The target was NrdR from Actinomycetes, a transcriptional repressor of ribonucleotide reductase genes. Its binding site was a largely helical surface, where nonpolar side chains lay among arginines, lysines and serine-containing loops.

Target sequence: MEEPVLAVVKRSGVSEPFDRNKVIAGVRRACQGRPVDEGQLAVLAAKVEDAVRATGSAEVPSNEVGLAILGPLRYLDEVAYLRFASVYRSFSSAADFEKEIAELKRLRPASTAGGPPGEGAPGDDAGPVPPS

Starting minibinder, 86 residues in three helices: SEEKREDRKIILESFMAFLSIAEAFLPFPADEKDLEEGKKIIKKSKKAKNKILEKALENDDYSDEVLKEMEKVFSEAKKFFKDIFQ

Here is the predicted structure of the unmutated complex.
């Protein structure tokens, strides 16, 4: 019943209440064309809020919320993760993406506990899937 | 080569998605002043991006030169949004 107010401190220093819908909106855009539905986005936003609340602070810098999205998003969809990470890790070049893609590929043989990429249909975006 | 081509496609698509993600998430960290400036930068960057995007996707062209051109188009936007989201 008791859910303390969680505030997000913007870059200007202004505080506003945490809003899951803003988290979902950004992640939804990262998932454009990916096999991710609204239920999965809602679960992710709840995980992000839980992770942020677990820090114990009533106020959290907005950048910490963005960073808290990356972990759950990586396990949900690696392409969406890369898209979102480019915003929050300030990828400045194709080389930054190549490094991150290589790291994701290196970690795959260890098999993550979450859903692997391609859950459900092939990772269909707006473009055609190349034959192999 | 096929794997490298797929990686480059993902990279280009990630550049293309950057503005949409930044626009959708901008209200989260930004106050009214930053929001207004960010929208202007997004509009400017989208205009420059659309030509590169349409050509690259239509021609399945993910060359290093296309990626470098996209980097140049996004440099101002990335600088601004780094300040906002960091």
């Amino acid at each position: 019943m008791e859910e303390p107010v969680l505030a997000v401190v913007k870059r200007s220093g202004v505080s506003e209440p945490f809003d899951r819908n803003k988290v979902i909106a950004g992640v939804r855009r990262a998932c454009q064309g990916r096999p991710v539905d609204e239920g999965q986005l809602a679960v992710l936003a709840a995980k992000v809020e839980d992770a942020v609340r677990a820090t114990g602070s009533a106020e959290v810098p907005s950048n910490e919320v963005g960073l808290a999205i990356l972990g759950p998003l990586r396990y949900l969809d690696e392409v969406a993760y890369l898209r979102f990470a480019s915003v929050y890790r300030s990828f400045s070049s194709a080389a930054d993406f190549e490094k991150e893609i290589a790291e994701l590929k290196r970690l795959r043989p260890a098999s993550t506990a979450g859903g692997p990429p391609g859950e459900g249909a092939p990772g269909d975006d707006a473009g055609p899937v190349p034959p192999s | 080569s096929e794997e490298k081509r797929e990686d480059r496609k993902i990279i280009l698509e990630s550049f293309m998605a950057f503005l949409s993600i930044a626009e959708a998430f901008l209200p989260f960290p930004a106050d009214e002043k930053d929001l207004e400036e960010g929208k202007k930068i997004i509009k400017k960057s989208k205009k420059a991006k659309n030509k590169i995007l349409e050509k690259a996707l239509e021609n399945d062209d993910y060359s290093d030169e296309v990626l470098k051109e996209m980097e140049k188009v996004f440099s101002e936007a990335k600088k601004f949004f780094k300040d906002i989201f960091q």

Every structure here, and every rise, fall or tie in affinity, was computed rather than measured. Each variant was made from, and compared with, the best design so far, called the working design. All changes were to the binder.

## Variant 1

With Phe15Trp and Phe25Lys, the binder was predicted to bind far less avidly. In helix 1, Phe15 had rested on target Ser93 and Phe97, and Phe25 on target Gly26, Ile69, Phe84 and Tyr88. The variant could not be placed reliably, but a charge in that second, oily patch was a plausible liability.

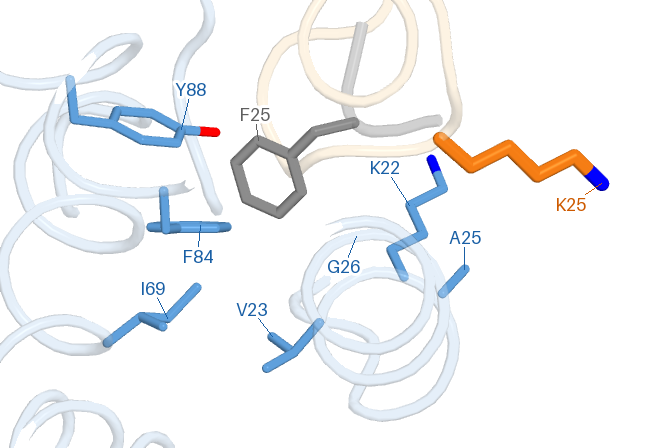
Phe25Lys near target Ile69, Phe84 and Tyr88, with the old side chain gray, the new one orange and target residues blue. The close-ups each come from a single predicted structure, whose polar contacts are dashed; only those that persist from model to model count as bonds in the text.

## Variant 2

The Ile11Lys and Ser14Ile variant lost much of its predicted affinity. Ile11 had nestled against target Ala94, Phe97 and Ile101, and Ser14 against target Arg83 and Phe97. No dependable arrangement emerged; either charge on a nonpolar surface or crowding could have been responsible.

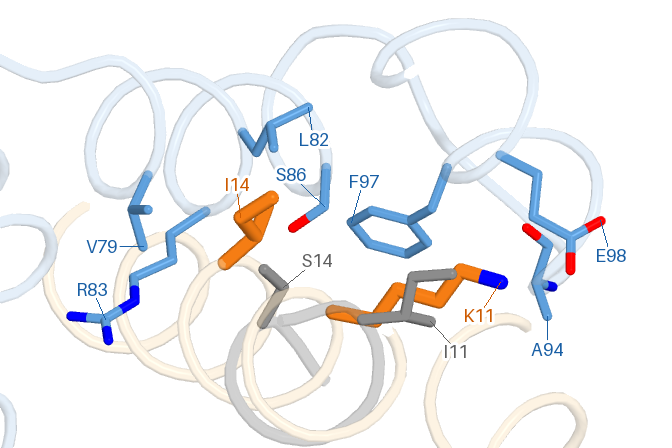
Ile11Lys and Ser14Ile, laid onto the earlier design's pose, near target Arg83, Ala94 and Phe97.

## Variant 3

Seemingly, with Asp7Ser, Ala30Gly and Asp31Ser, computed affinity was lower than the working design's. Ser7 still touched target Ile101 but lacked the salt bridge to target Lys105. The two loop positions let go of target Lys10 and Ser12, perhaps because glycine loosened the backbone.

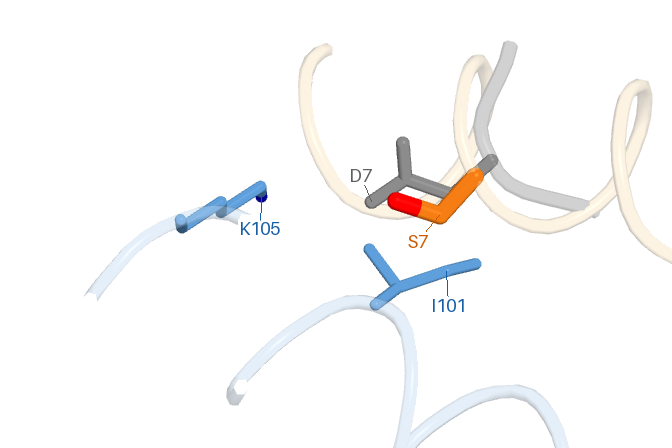
Asp7Ser beside target Ile101 and Lys105.

## Variant 4

With Glu13Asn, Ser14Trp and Asp31Trp, the binder was expected to bind far less avidly. Glu13 had only grazed target Arg83, while Asp31 had met target Ser12. No trustworthy complex resulted, though tryptophan was possibly too large for serine's place against target Arg83 and Phe97.

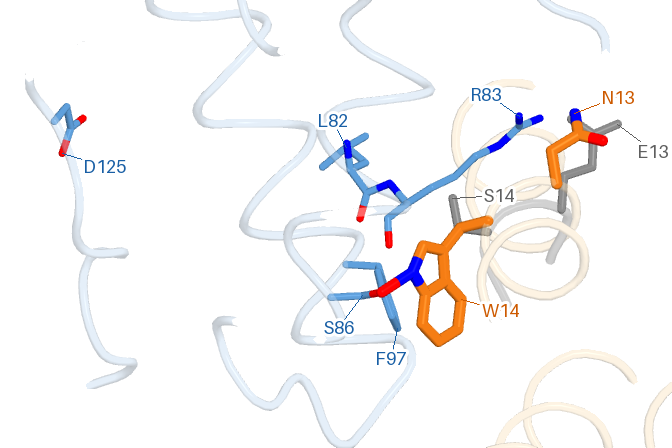
Ser14Trp and Glu13Asn near target Leu82, Arg83 and Phe97.

## Variant 5

The Ala22Gly and Asp34Pro variant suffered a large loss of modelled affinity. Ala22 had brushed target Val87, and Asp34 in helix 2 had paired with target Arg11. The new contacts were uncertain, but both glycine and proline tend to destabilize helices, and proline cannot form a salt bridge.

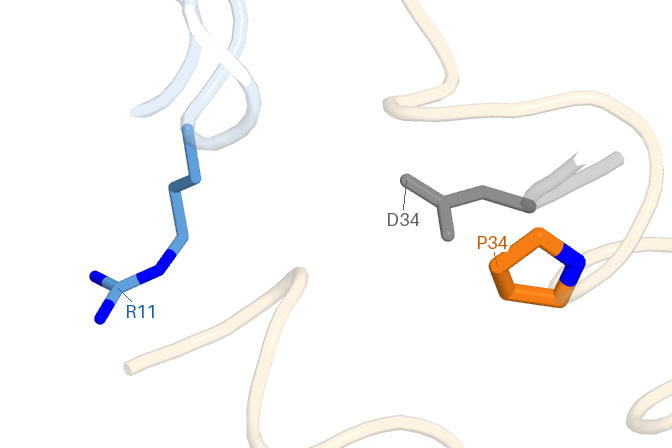
Asp34Pro beside target Arg11.

## Variant 6

With Ala17Asp and Pro29Gln, predicted affinity appeared lower than the working design's. Asp17 added a salt bridge to target Arg83, which alanine had simply touched. Gln29 traded a backbone hydrogen bond with target Arg11 for bonds to target Ser62 and Tyr88. Binder Asp83 and Ile84 also released that Arg11, perhaps outweighing the gains.

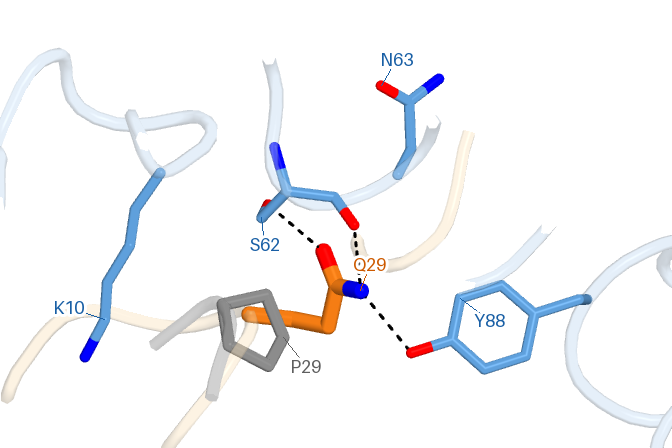
Pro29Gln near target Ser62, Asn63 and Tyr88.

## Variant 7

With Glu3Lys and Asp83Asn, the binder was predicted to bind less avidly. Position 3 lost its salt bridge to target Lys105, and position 83, in helix 3, its bridge to target Arg11. Removing acids opposite basic residues probably reduced the attraction.

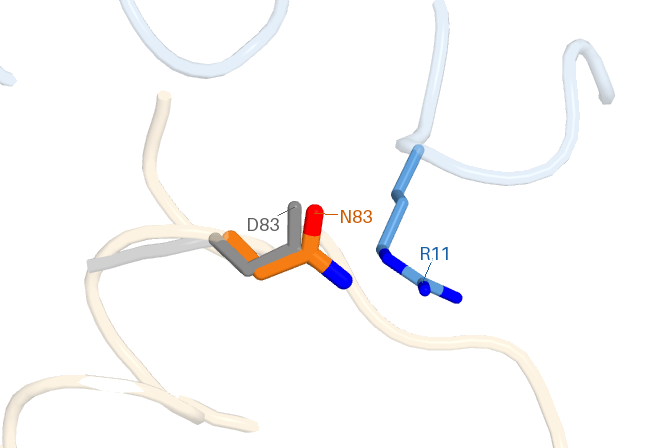
Asp83Asn beside target Arg11.

## Variant 8

The Asp7Ile, Phe28Ile and Leu57Glu variant roughly kept its computed affinity and was not adopted. The binder shifted, losing both bridges to target Lys105. Ile28 retained target Lys22, Val23 and Val65, left Val8 and Ser62, and gained a backbone bond to target Lys10. Position 57 stayed off the interface. Gains and losses may have cancelled.

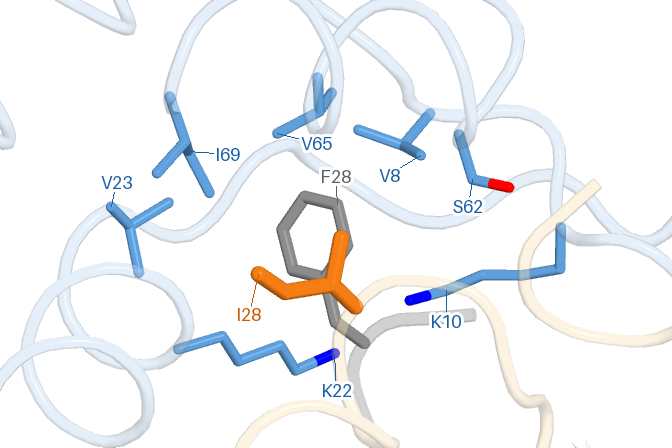
Phe28Ile near target Lys10, Lys22, Val23 and Val65.

## Variant 9

Seemingly, with Pro29Ala and Asp34Glu, modelled affinity was far higher, and this became the working design. The longer Glu34 kept the salt bridge to target Arg11 and also lay against it, while Ala29 gave up proline's backbone bond to that arginine. Binder Phe74 gained target Ser86 and Phe91. Better reach or a less constrained backbone could have helped; neither change was tested alone.

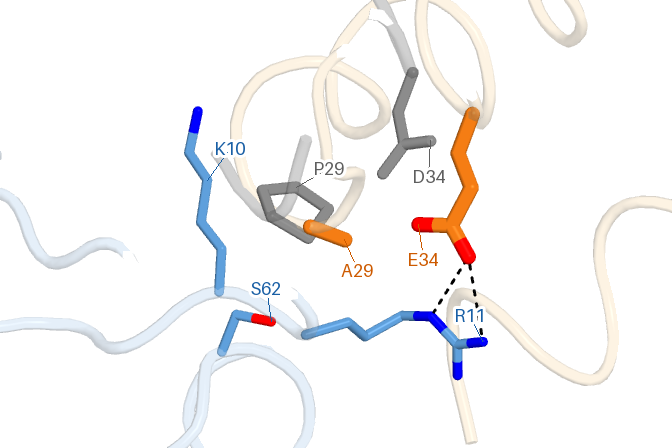
Pro29Ala and Asp34Glu near target Lys10, Arg11 and Ser62.

## Variant 10

With Phe28Ile and Asp83Pro, the binder was expected to bind less avidly. Ile28 kept target Lys22 but lost Val8 and Val65. Asp83 had by now formed a backbone hydrogen bond to target Arg11, which Pro83 scarcely reached. Proline may have distorted the end of helix 3.

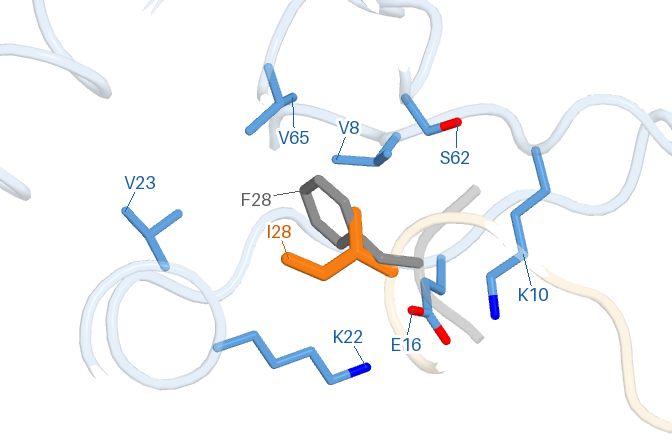
Phe28Ile near target Val8, Lys22 and Val65.

## Variant 11

The Glu13Lys, Lys78Arg and Phe85Asn variant lost predicted affinity heavily. Reversing the charge at position 13 broke a salt bridge to target Arg83. Lys78 had hydrogen-bonded to the backbone of target Ser86, Val87 and Arg89, whereas Arg78 leaned on target Ser92. The polar Asn85 kept target Tyr88 but exchanged Val87 for Asn63. Any of these losses could have mattered.

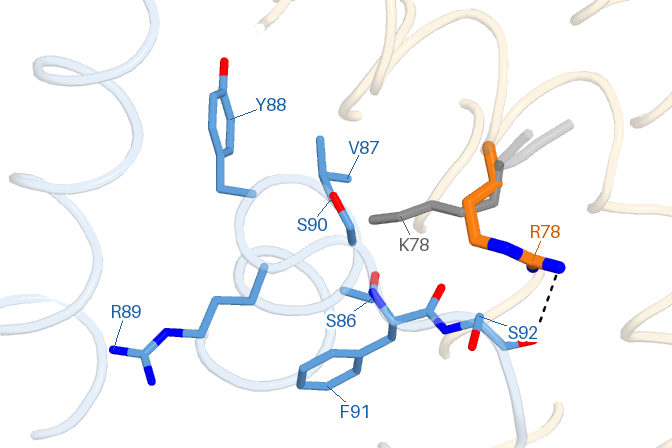
Lys78Arg near target Ser86, Val87, Arg89 and Ser92.

## Variant 12

With Asp7Thr and Phe15Met, computed affinity seemed about the same, so the working design stood. Thr7 lost the bridge to target Lys105, again suggesting it was dispensable. Met15 left target Ser93 but, being flexible and nonpolar, still covered target Ala94 and Phe97.

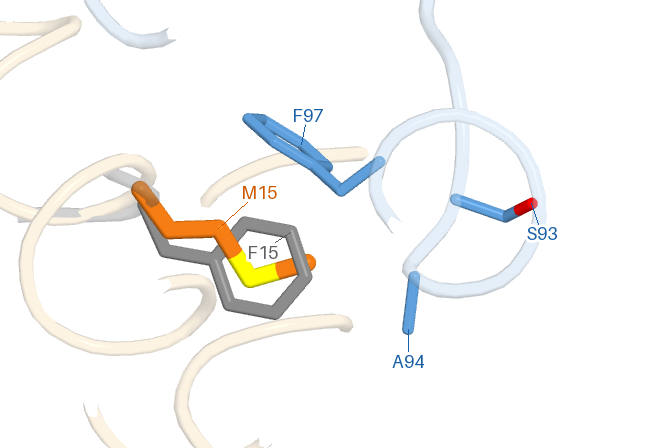
Phe15Met beside target Ser93, Ala94 and Phe97.

## Variant 13

With Ser14Ala and Phe25Met, the binder was predicted to bind more avidly, and both changes were carried forward. Ala14 preserved the contacts with target Arg83 and Phe97. Met25 kept target Gly26 and Phe84, exchanging Val23 and Ile69 for Tyr88. Alanine's preference for helices or methionine's adaptable shape might explain the gain.

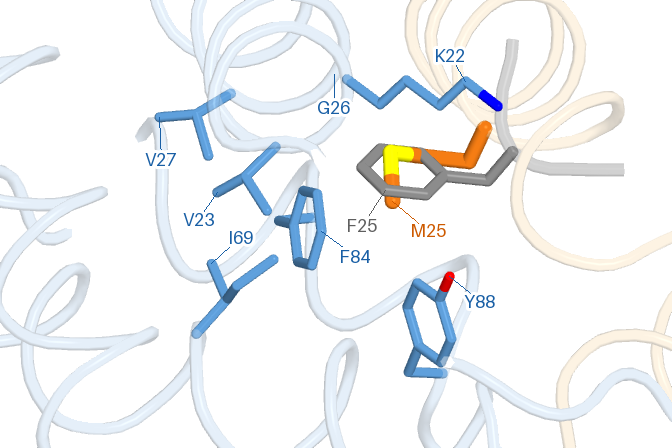
Phe25Met near target Gly26, Phe84 and Tyr88.

## Variant 14

The Ala17Trp and Ile84Thr variant shed much of its modelled affinity. Trp17 kept target Arg83 and reached Gln32, but binder Glu13 lost its salt bridge and binder Phe15 left target Ser93 and Ala94. Position 84 only skimmed target Arg11 either way. The bulky tryptophan may have displaced helix 1.

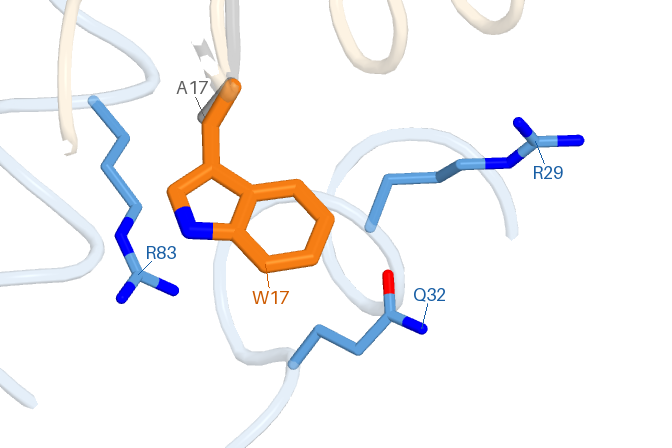
Ala17Trp near target Arg29, Gln32 and Arg83.

## Variant 15

Seemingly, with Asp7Ala, Phe15Val and Lys49Glu, predicted affinity was far below the working design's. Ala7 lost target Ile101 and Lys105, Val15 kept only target Phe97, and position 49 made no lasting contact before or after. Since Asp7 had been replaced twice without net cost, the short, branched valine was the likelier cause.

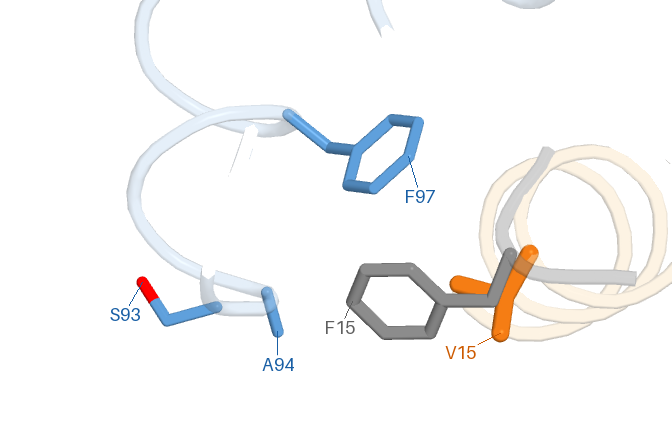
Phe15Val beside target Ser93, Ala94 and Phe97.

## Variant 16

With Arg8Asn, Phe15Met and Phe28Ile, the binder was expected to bind more avidly, and all three were kept. Position 8 held no stable contact in either form. Met15 retained target Ala94 and Phe97, and Ile28 target Lys22 and Val23, each covering less than phenylalanine had. Binder Lys4 and Ile11 newly engaged target Glu98. Neither Phe15Met nor Phe28Ile had accompanied a gain before, and the contacts did not clearly explain the difference.

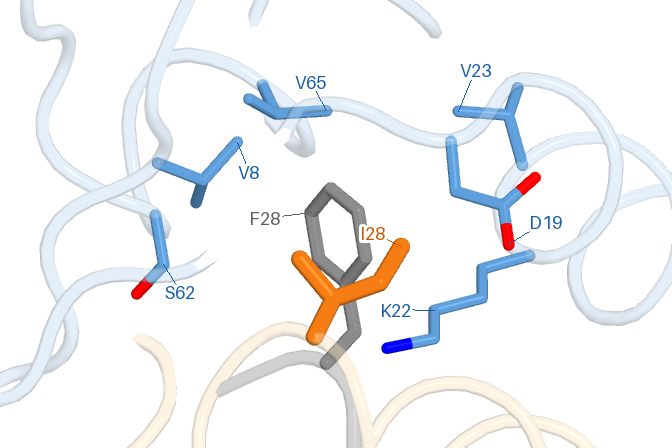
Phe28Ile near target Val8, Lys22, Val23 and Val65.

## The resulting design

Variant 16 was the best overall, with predicted affinity far above the start's. It carried Arg8Asn, Ser14Ala, Phe15Met, Phe25Met, Phe28Ile, Pro29Ala and Asp34Glu.

Final sequence: SEEKREDNKIILEAMMAFLSIAEAMLPIAADEKELEEGKKIIKKSKKAKNKILEKALENDDYSDEVLKEMEKVFSEAKKFFKDIFQ

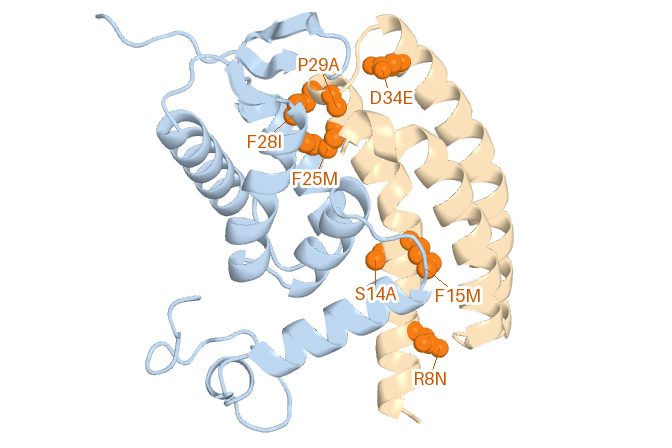
The final complex, with the target pale blue, the binder pale orange and side chains that differ from the start as orange spheres.

The predictions favored a nonpolar face on binder helix 1: Ile11 and methionine or phenylalanine at 15 against target Phe97, Met25 against target Phe84, and a hydrophobic residue at 28 beside target Lys22. Small alanines suited positions 14 and 17, facing target Arg83. Binder Phe18, Ile21 and Phe74 also lined the interface but were never varied.

Around this core, the favored designs paired binder Glu13 with target Arg83 and held target Arg11 with binder Glu34 and Asp83, with alanine at 29. They kept binder Lys78 on the target's backbone and binder Phe85 on target Val87 and Tyr88. Although changes always came in groups, the predictions argued against lysine in the nonpolar face, tryptophan at the small positions, valine at 15, and proline in place of the helical acids facing target Arg11.